Researcher: How does a nanobody fit a site crowded with glutamates, yet interrupted by basic and hydrophobic side chains? The target is 8-oxo-dGTP diphosphatase from Flavobacterium lacus.

Target sequence: MLNVTCAIILFQTKILVTQRSESMKLPLKWEFPGGKLEMGESEEACIIREIKEEINLNILPLKKLSNCIHDYGSFQINLIPFVAKHISGEIHLTEHKAYQLLDKKELLSLDWAEADLPIVEEFLKLEL

Starting nanobody: QVQLQESGGGLVQAGGSLRLSCAASGNTSSIKTMGWYRQAPGKEREFVASILRNGYARYADSVKGRFTISRDNAKNTVYLQMNSLKPEDTAVYYCAVRPIGRISPVPNGHYWGQGTQVTVSS

Modelled complex:
């Protein structure tokens, strides 16, 4: 099972969401950005590193949400979600096709990767 | 799929230098990160250094200032220059490649080389 962190990044009152590229598995689906946990790496260190690498943002994790196990058939992922605050840096995508800054009410309008849907639903219930 | 071939390991006296190389072949356009891990006998494999396609590098604290990672994108090859080697650097060094995206065709998230032995004598 692959451990994968992801971040719901609060950009003031908006939420940063990213679109998978044509070259990725599940092309063009929307997801919370993140990446694979490396050996010896804490979950918080992982998400901070991945967001810096993929989007060029410095973030502060605020709250961990429930892990979501998703089955791709030949392997499973354990998606490890954090709500995080944008601290500094400008958005520069290194692997994603596009991004949007959305209000909470707009999140369900996206064509989400299936693994992310339970995380979107949990986030929508939060009073932050 | 990505195949990795390491070279450059060997025996060296403390204070000496070695240069490791790792060439990637196969589907190299999907490579995000190239890097090095090491495993000493009886220990878990640990991160040493990694480098993005754009040249941004990260190092473990234990090797900062002594090791330099570099990458030739045209040859799909990563190098590790190891200077001021210490006996505690003795390990098998593994080349590691991480593909783009959160989903990987490899369950552990990396393609791995077979490893090359580095032995630093006191």
């Amino acid at each position: 099972m692959l451990n994968v962190t992801c971040a719901i990044i609060l950009f003031q009152t908006k939420i940063l969401v990213t679109q998978r590229s044509e070259s990725m598995k599940l092309p063009l689906k929307w997801e919370f950005p993140g990446g694979k946990l490396e050996m010896g790496e804490s979950e918080e260190a992982c998400i901070i590193r991945e967001i810096k690498e993929e989007i060029n943002l410095n973030i502060l994790p605020l709250k961990k949400l429930s892990n979501c196990i998703h089955d791709y058939g030949s392997f499973q992922i354990n998606l490890i979600p954090f709500v995080a605050k944008h601290i500094s840096g400008e958005i520069h995508l290194t692997e994603h096709k596009a991004y949007q800054l959305l209000d909470k009410k707009e999140l369900l309008s996206l064509d989400w990767a299936e693994a992310d849907l339970p995380i979107v639903e949990e986030f929508l219930k939060l009073e932050l | 799929q990505v195949q990795l071939q390491e070279s450059g390991g060997g025996l060296v006296q403390a204070g000496g230098s070695l240069r490791l190389s790792c060439a990637a072949s196969g589907n190299t356009s999907s490579i995000k990160t190239m890097g090095w891990y090491r495993q000493a006998p009886g220990k878990e494999r640990e991160f040493v250094a990694s480098i993005l396609r754009n040249g941004y590098a990260r190092y473990a604290d234990s090797v900062k200032g002594r090791f330099t990672i570099s990458r030739d994108n045209a040859k799909n090859t990563v190098y590790l220059q190891m200077n001021s080697l210490k006996p505690e650097d003795t390990a098998v060094y593994y080349c590691a490649v991480r593909p783009i995206g959160r989903i990987s065709p490899v369950p552990n998230g990396h393609y791995w080389g077979q490893g090359t032995q580095v032995t630093v004598s006191s």

Modeller: Every structure and outcome here is computed, with nothing measured at the bench. Each design is compared with the best so far, the reference. Numbering is sequential along each chain, without an antibody scheme.

Researcher: In CDR1, what does valine in place of Lys32 do? The lysine forms salt bridges with target Glu50, Glu53, Glu54 and Glu95.

Modeller: The design scores below the reference and has no reliable pose. Valine probably leaves that acidic cluster without a countercharge.

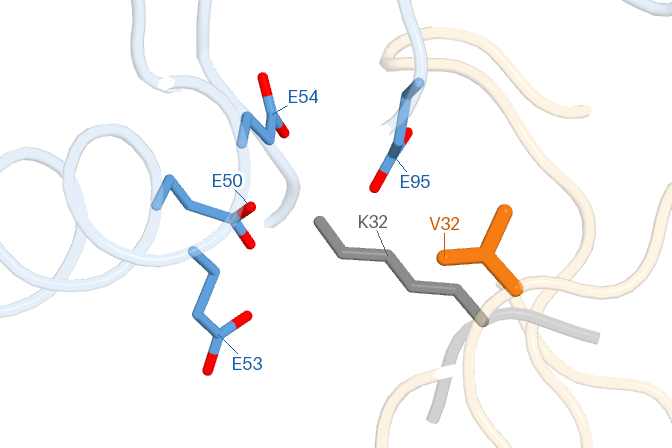
Valine (orange) in place of Lys32 (gray), with target Glu50, Glu53, Glu54 and Glu95 (blue). Each close-up shows one of several predicted models, with close polar atoms joined by dashes; the description keeps to bonds found in a majority of the models.

Researcher: And tyrosine in place of Gly101, in CDR3? The glycine backbone hydrogen-bonds to target Lys36 and Glu95.

Modeller: It is a far poorer predicted binder, with uncertain placement. The loop may need glycine's small size or backbone freedom here.

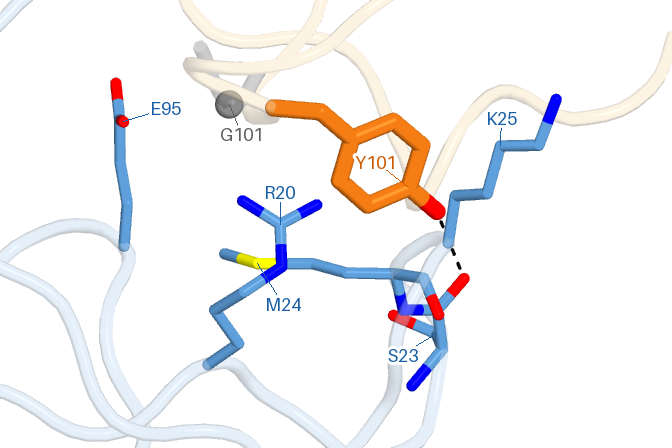
Tyrosine in place of Gly101, with target Arg20, Ser23, Met24, Lys25 and Glu95.

Researcher: What about threonine in place of Leu52, which rests against target Glu53 from CDR2?

Modeller: It scores level with the reference, so leucine stays. Threonine also touches Glu53, suggesting that this contact does not require a large hydrophobic group.

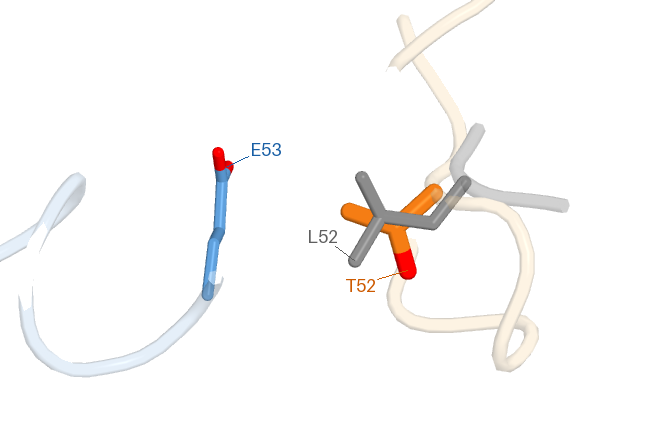
Threonine in place of Leu52, with target Glu53.

Researcher: Proline in place of Ile103? This CDR3 residue lies against target Arg20, Lys25, Tyr72 and Phe75.

Modeller: That underperforms badly in silico, and no dependable pose emerges. Proline restricts the backbone and removes its amide hydrogen, which may distort the loop.

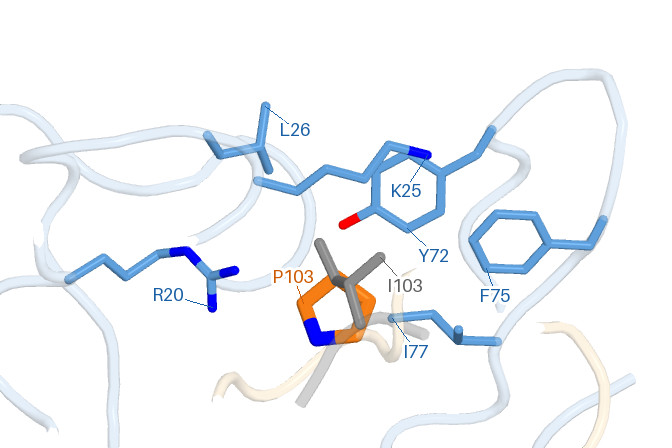
Proline in place of Ile103, with target Arg20, Lys25, Tyr72 and Phe75.

Researcher: Next door, asparagine in place of Arg102? The arginine pairs with target Glu31 and Asp116, hydrogen-bonds to the Phe32 backbone, and touches Val4, Gly34 and Leu79.

Modeller: It is predicted to bind far worse, and its position is unresolved. Short, neutral asparagine presumably cannot span that pocket or balance its acids.

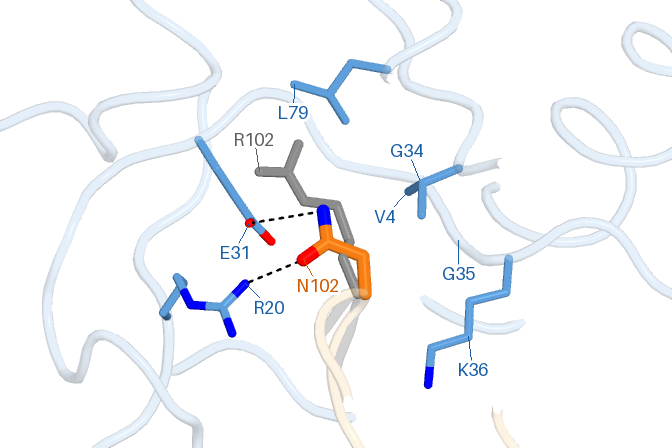
Asparagine in place of Arg102, with target Val4, Glu31, Gly34 and Leu79.

Researcher: How about valine in place of Pro99, a CDR3 residue that only grazes target Lys36?

Modeller: The two score about the same, and proline is retained. Valine is equally peripheral, so there seems little to gain or lose.

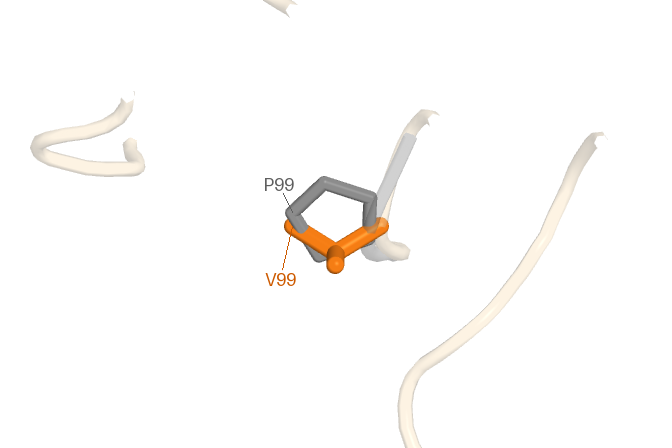
Valine in place of Pro99, with no target residue near enough to draw.

Researcher: And leucine in place of Arg98? This CDR3 arginine forms salt bridges with target Glu38, Glu50 and Glu53, close to the target's positive Arg49.

Modeller: The design scores far below the reference, without a trustworthy pose. Pairing with those acids likely outweighs any repulsion from Arg49.

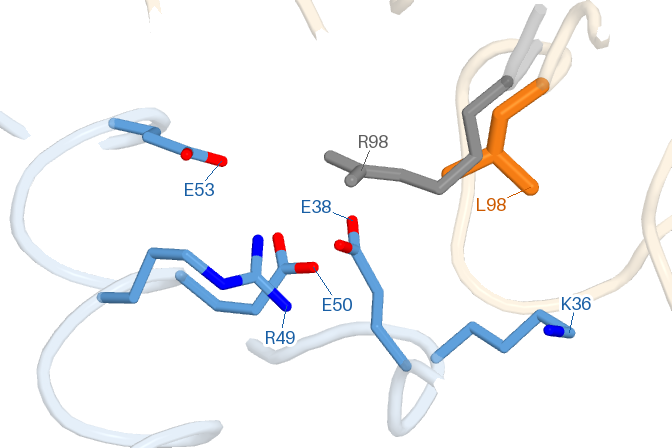
Leucine in place of Arg98, with target Glu38, Arg49, Glu50 and Glu53.

Researcher: What of threonine in place of Ser104, also in CDR3? The serine just brushes target Lys36 and Phe75.

Modeller: This outperforms the reference in silico and replaces it. The Thr104 backbone hydrogen-bonds to target Lys36, while binder Ile103 trades target Phe75 for Ile77. Threonine's branching may settle the loop into that arrangement.

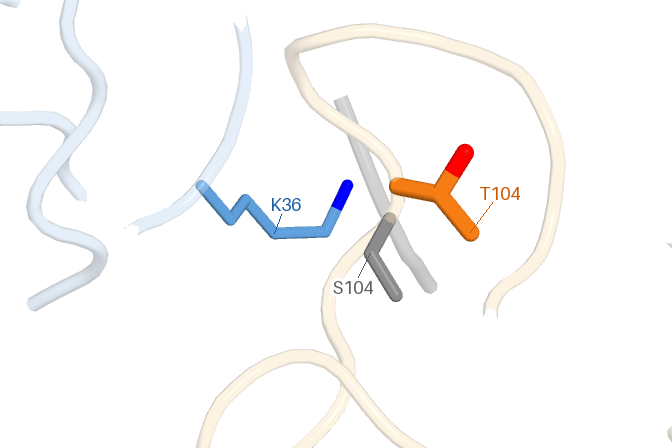
Threonine in place of Ser104, with target Lys36.

Researcher: With Thr104 kept, what about leucine in place of Arg58? This CDR2 arginine pairs with target Glu38 and Glu53 and lies against Arg49.

Modeller: Predicted binding is much worse, and the nanobody cannot be placed with confidence. Again, the acidic patch appears to need a positive partner.

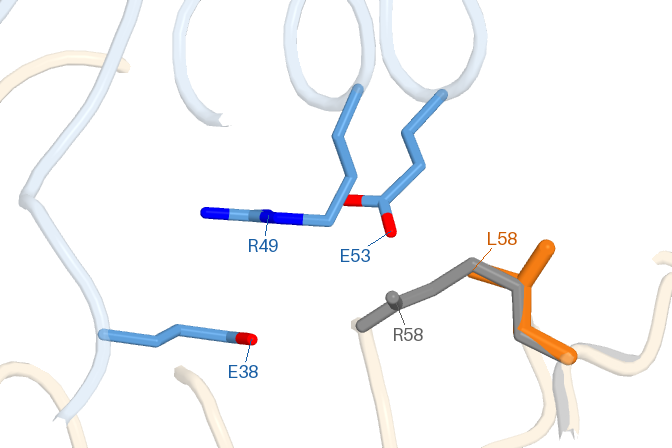
Leucine in place of Arg58, overlaid on the earlier pose, with target Glu38, Arg49 and Glu53.

Researcher: Glutamate in place of Pro105? The CDR3 proline sits against target Phe75.

Modeller: It is a poorer predicted binder. Glu105 touches target Lys25 instead, and binder Arg58 loses its salt bridge to target Glu53. Removing the ring may loosen the loop and shift the interface.

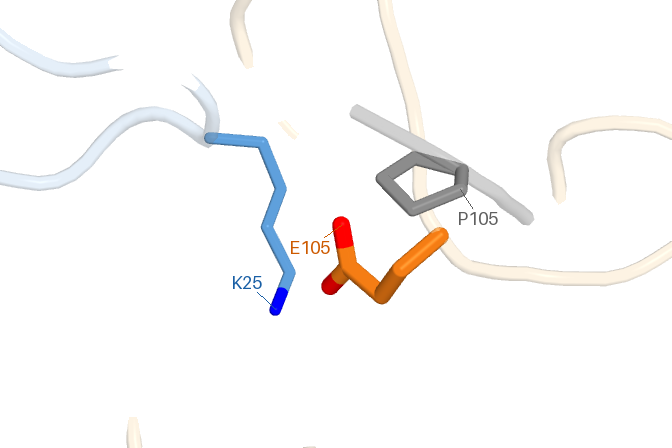
Glutamate in place of Pro105, with target Lys25 and the old binder overlaid on the new pose.

Researcher: And arginine in place of Thr104, whose backbone bonds to target Lys36?

Modeller: That scores far below the reference and yields no credible pose. A long, positive side chain may be crowded or repelled beside Lys36.

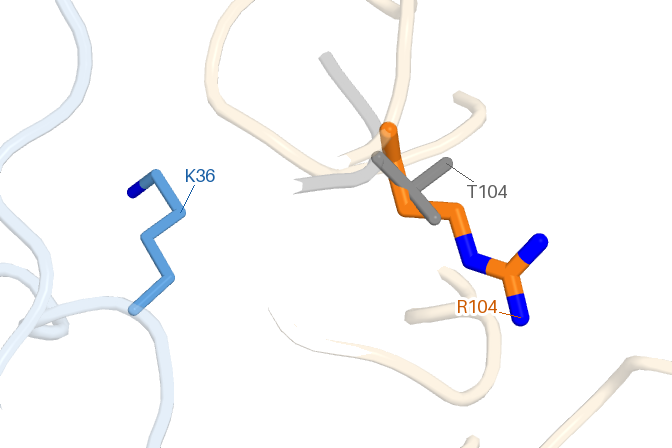
Arginine in place of Thr104, with target Lys36.

Researcher: What about valine in place of Pro105, at the contact with target Phe75?

Modeller: It underperforms heavily in silico, leaving its contacts uncertain. Since neither glutamate nor hydrophobic valine substitutes, proline's backbone shape probably matters.

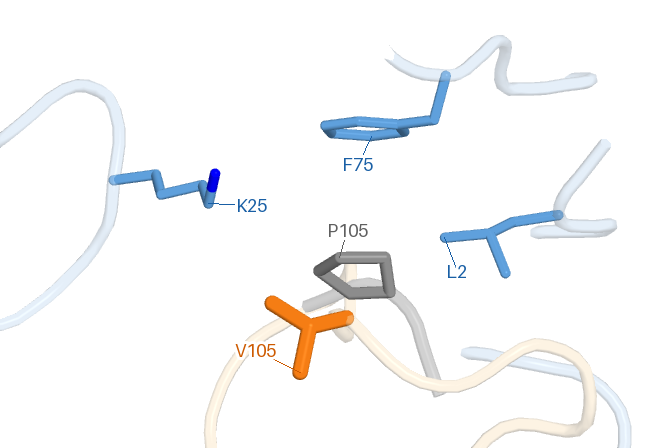
Valine in place of Pro105, overlaid on the earlier pose, with target Leu2, Lys25 and Phe75.

Researcher: Glutamate in place of Ile103? The isoleucine now touches target Arg20, Lys25, Leu26, Tyr72 and Ile77.

Modeller: This is a better predicted binder and becomes the reference. Glu103 forms a salt bridge with Arg20 and a hydrogen bond with Tyr72, while still contacting Tyr72 and Ile77. It seems to satisfy polar groups that isoleucine could only cover.

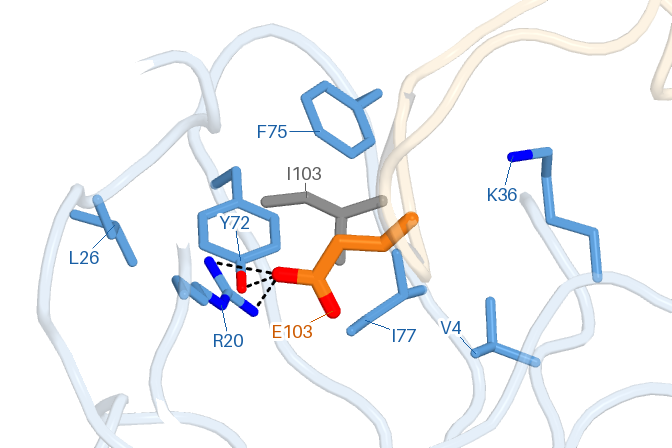
Glutamate in place of Ile103, with target Arg20, Leu26, Tyr72 and Ile77.

Researcher: Carrying Glu103 and Thr104, what about alanine in place of Leu52, which leans on target Glu53?

Modeller: The design scores far above the reference and takes over. Ala52 still touches target Glu53, and binder Arg53 gains a hydrogen bond to the backbone of target Thr94. Binder Lys32 settles against target Glu54 but loses its salt bridge to Glu53. Alanine may let CDR2 approach more closely, where threonine is perhaps still too bulky.

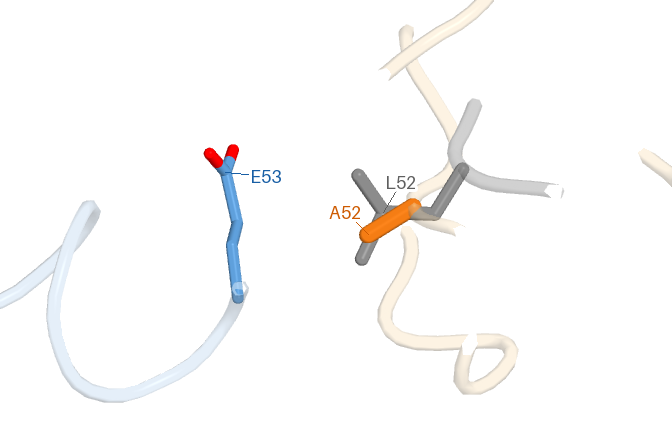
Alanine in place of Leu52, with target Glu53.

Researcher: On that background, lysine in place of Arg102? The arginine still engages target Glu31, Asp116, Phe32, Val4, Gly34 and Leu79.

Modeller: It is predicted to bind worse. Lysine keeps the salt bridges and the bond to Phe32, but no longer fits snugly against Glu31 or Leu79. Arginine's broad, flat tip apparently contributes beyond its charge.

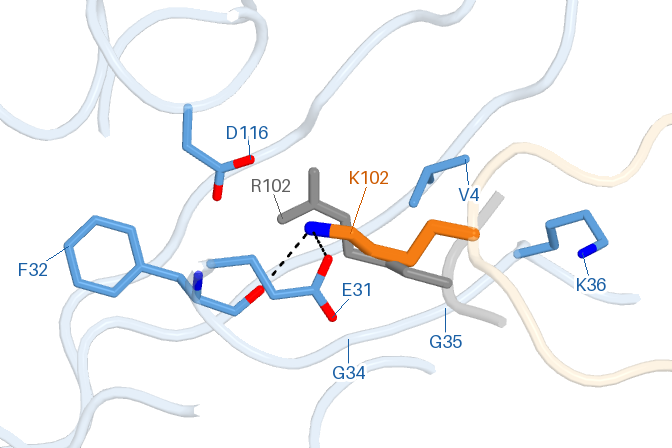
Lysine in place of Arg102, with target Val4, Glu31, Phe32, Gly34 and Asp116.

Researcher: And tyrosine in place of Arg102, starting from those same contacts?

Modeller: It scores below the reference. Tyr102 touches target Val4 and Ile77, and its backbone bonds to Lys36, but the salt bridges disappear. The ring may fill space that asparagine cannot, while leaving the acids unpaired.

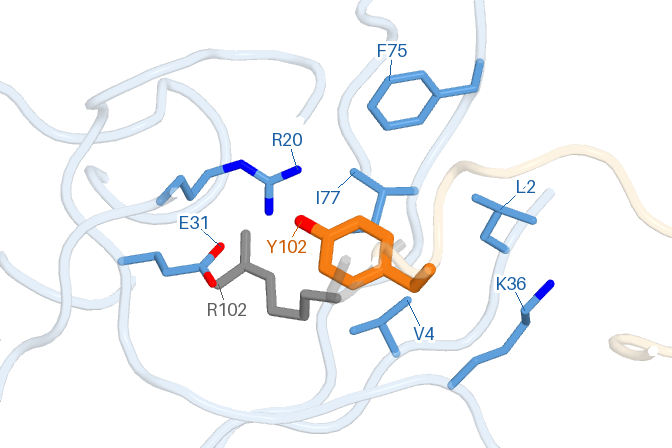
Tyrosine in place of Arg102, with target Val4, Glu31, Lys36 and Ile77.

Researcher: Which design is best overall?

Modeller: The one with three mutations: alanine in place of Leu52, glutamate in place of Ile103 and threonine in place of Ser104. It scores far above the start, with a confidently modelled interface.

Its sequence: QVQLQESGGGLVQAGGSLRLSCAASGNTSSIKTMGWYRQAPGKEREFVASIARNGYARYADSVKGRFTISRDNAKNTVYLQMNSLKPEDTAVYYCAVRPIGRETPVPNGHYWGQGTQVTVSS

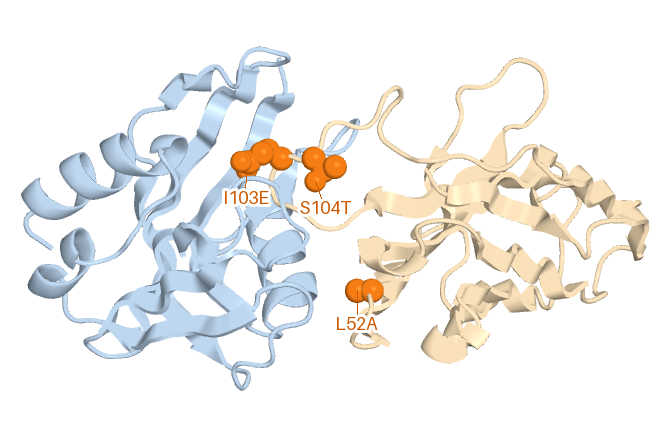
The final complex, with the target pale blue, the binder pale orange and the mutated side chains as orange spheres.

Researcher: So what does this target want from a binder?

Modeller: The predictions favor positive side chains facing the target's glutamates, supplied by binder Lys32, Arg58 and Arg98, and arginine at 102 for both charge and shape. They also favor glutamate at 103, facing target Arg20 and Tyr72, and a small alanine at 52. Binder Gly101, Thr104 and Pro105 appear to hold CDR3 in a suitable shape. The predictions argue against swapping the positive anchors for hydrophobic residues, putting large side chains at 101 or 104, introducing proline at 103, or removing it from 105.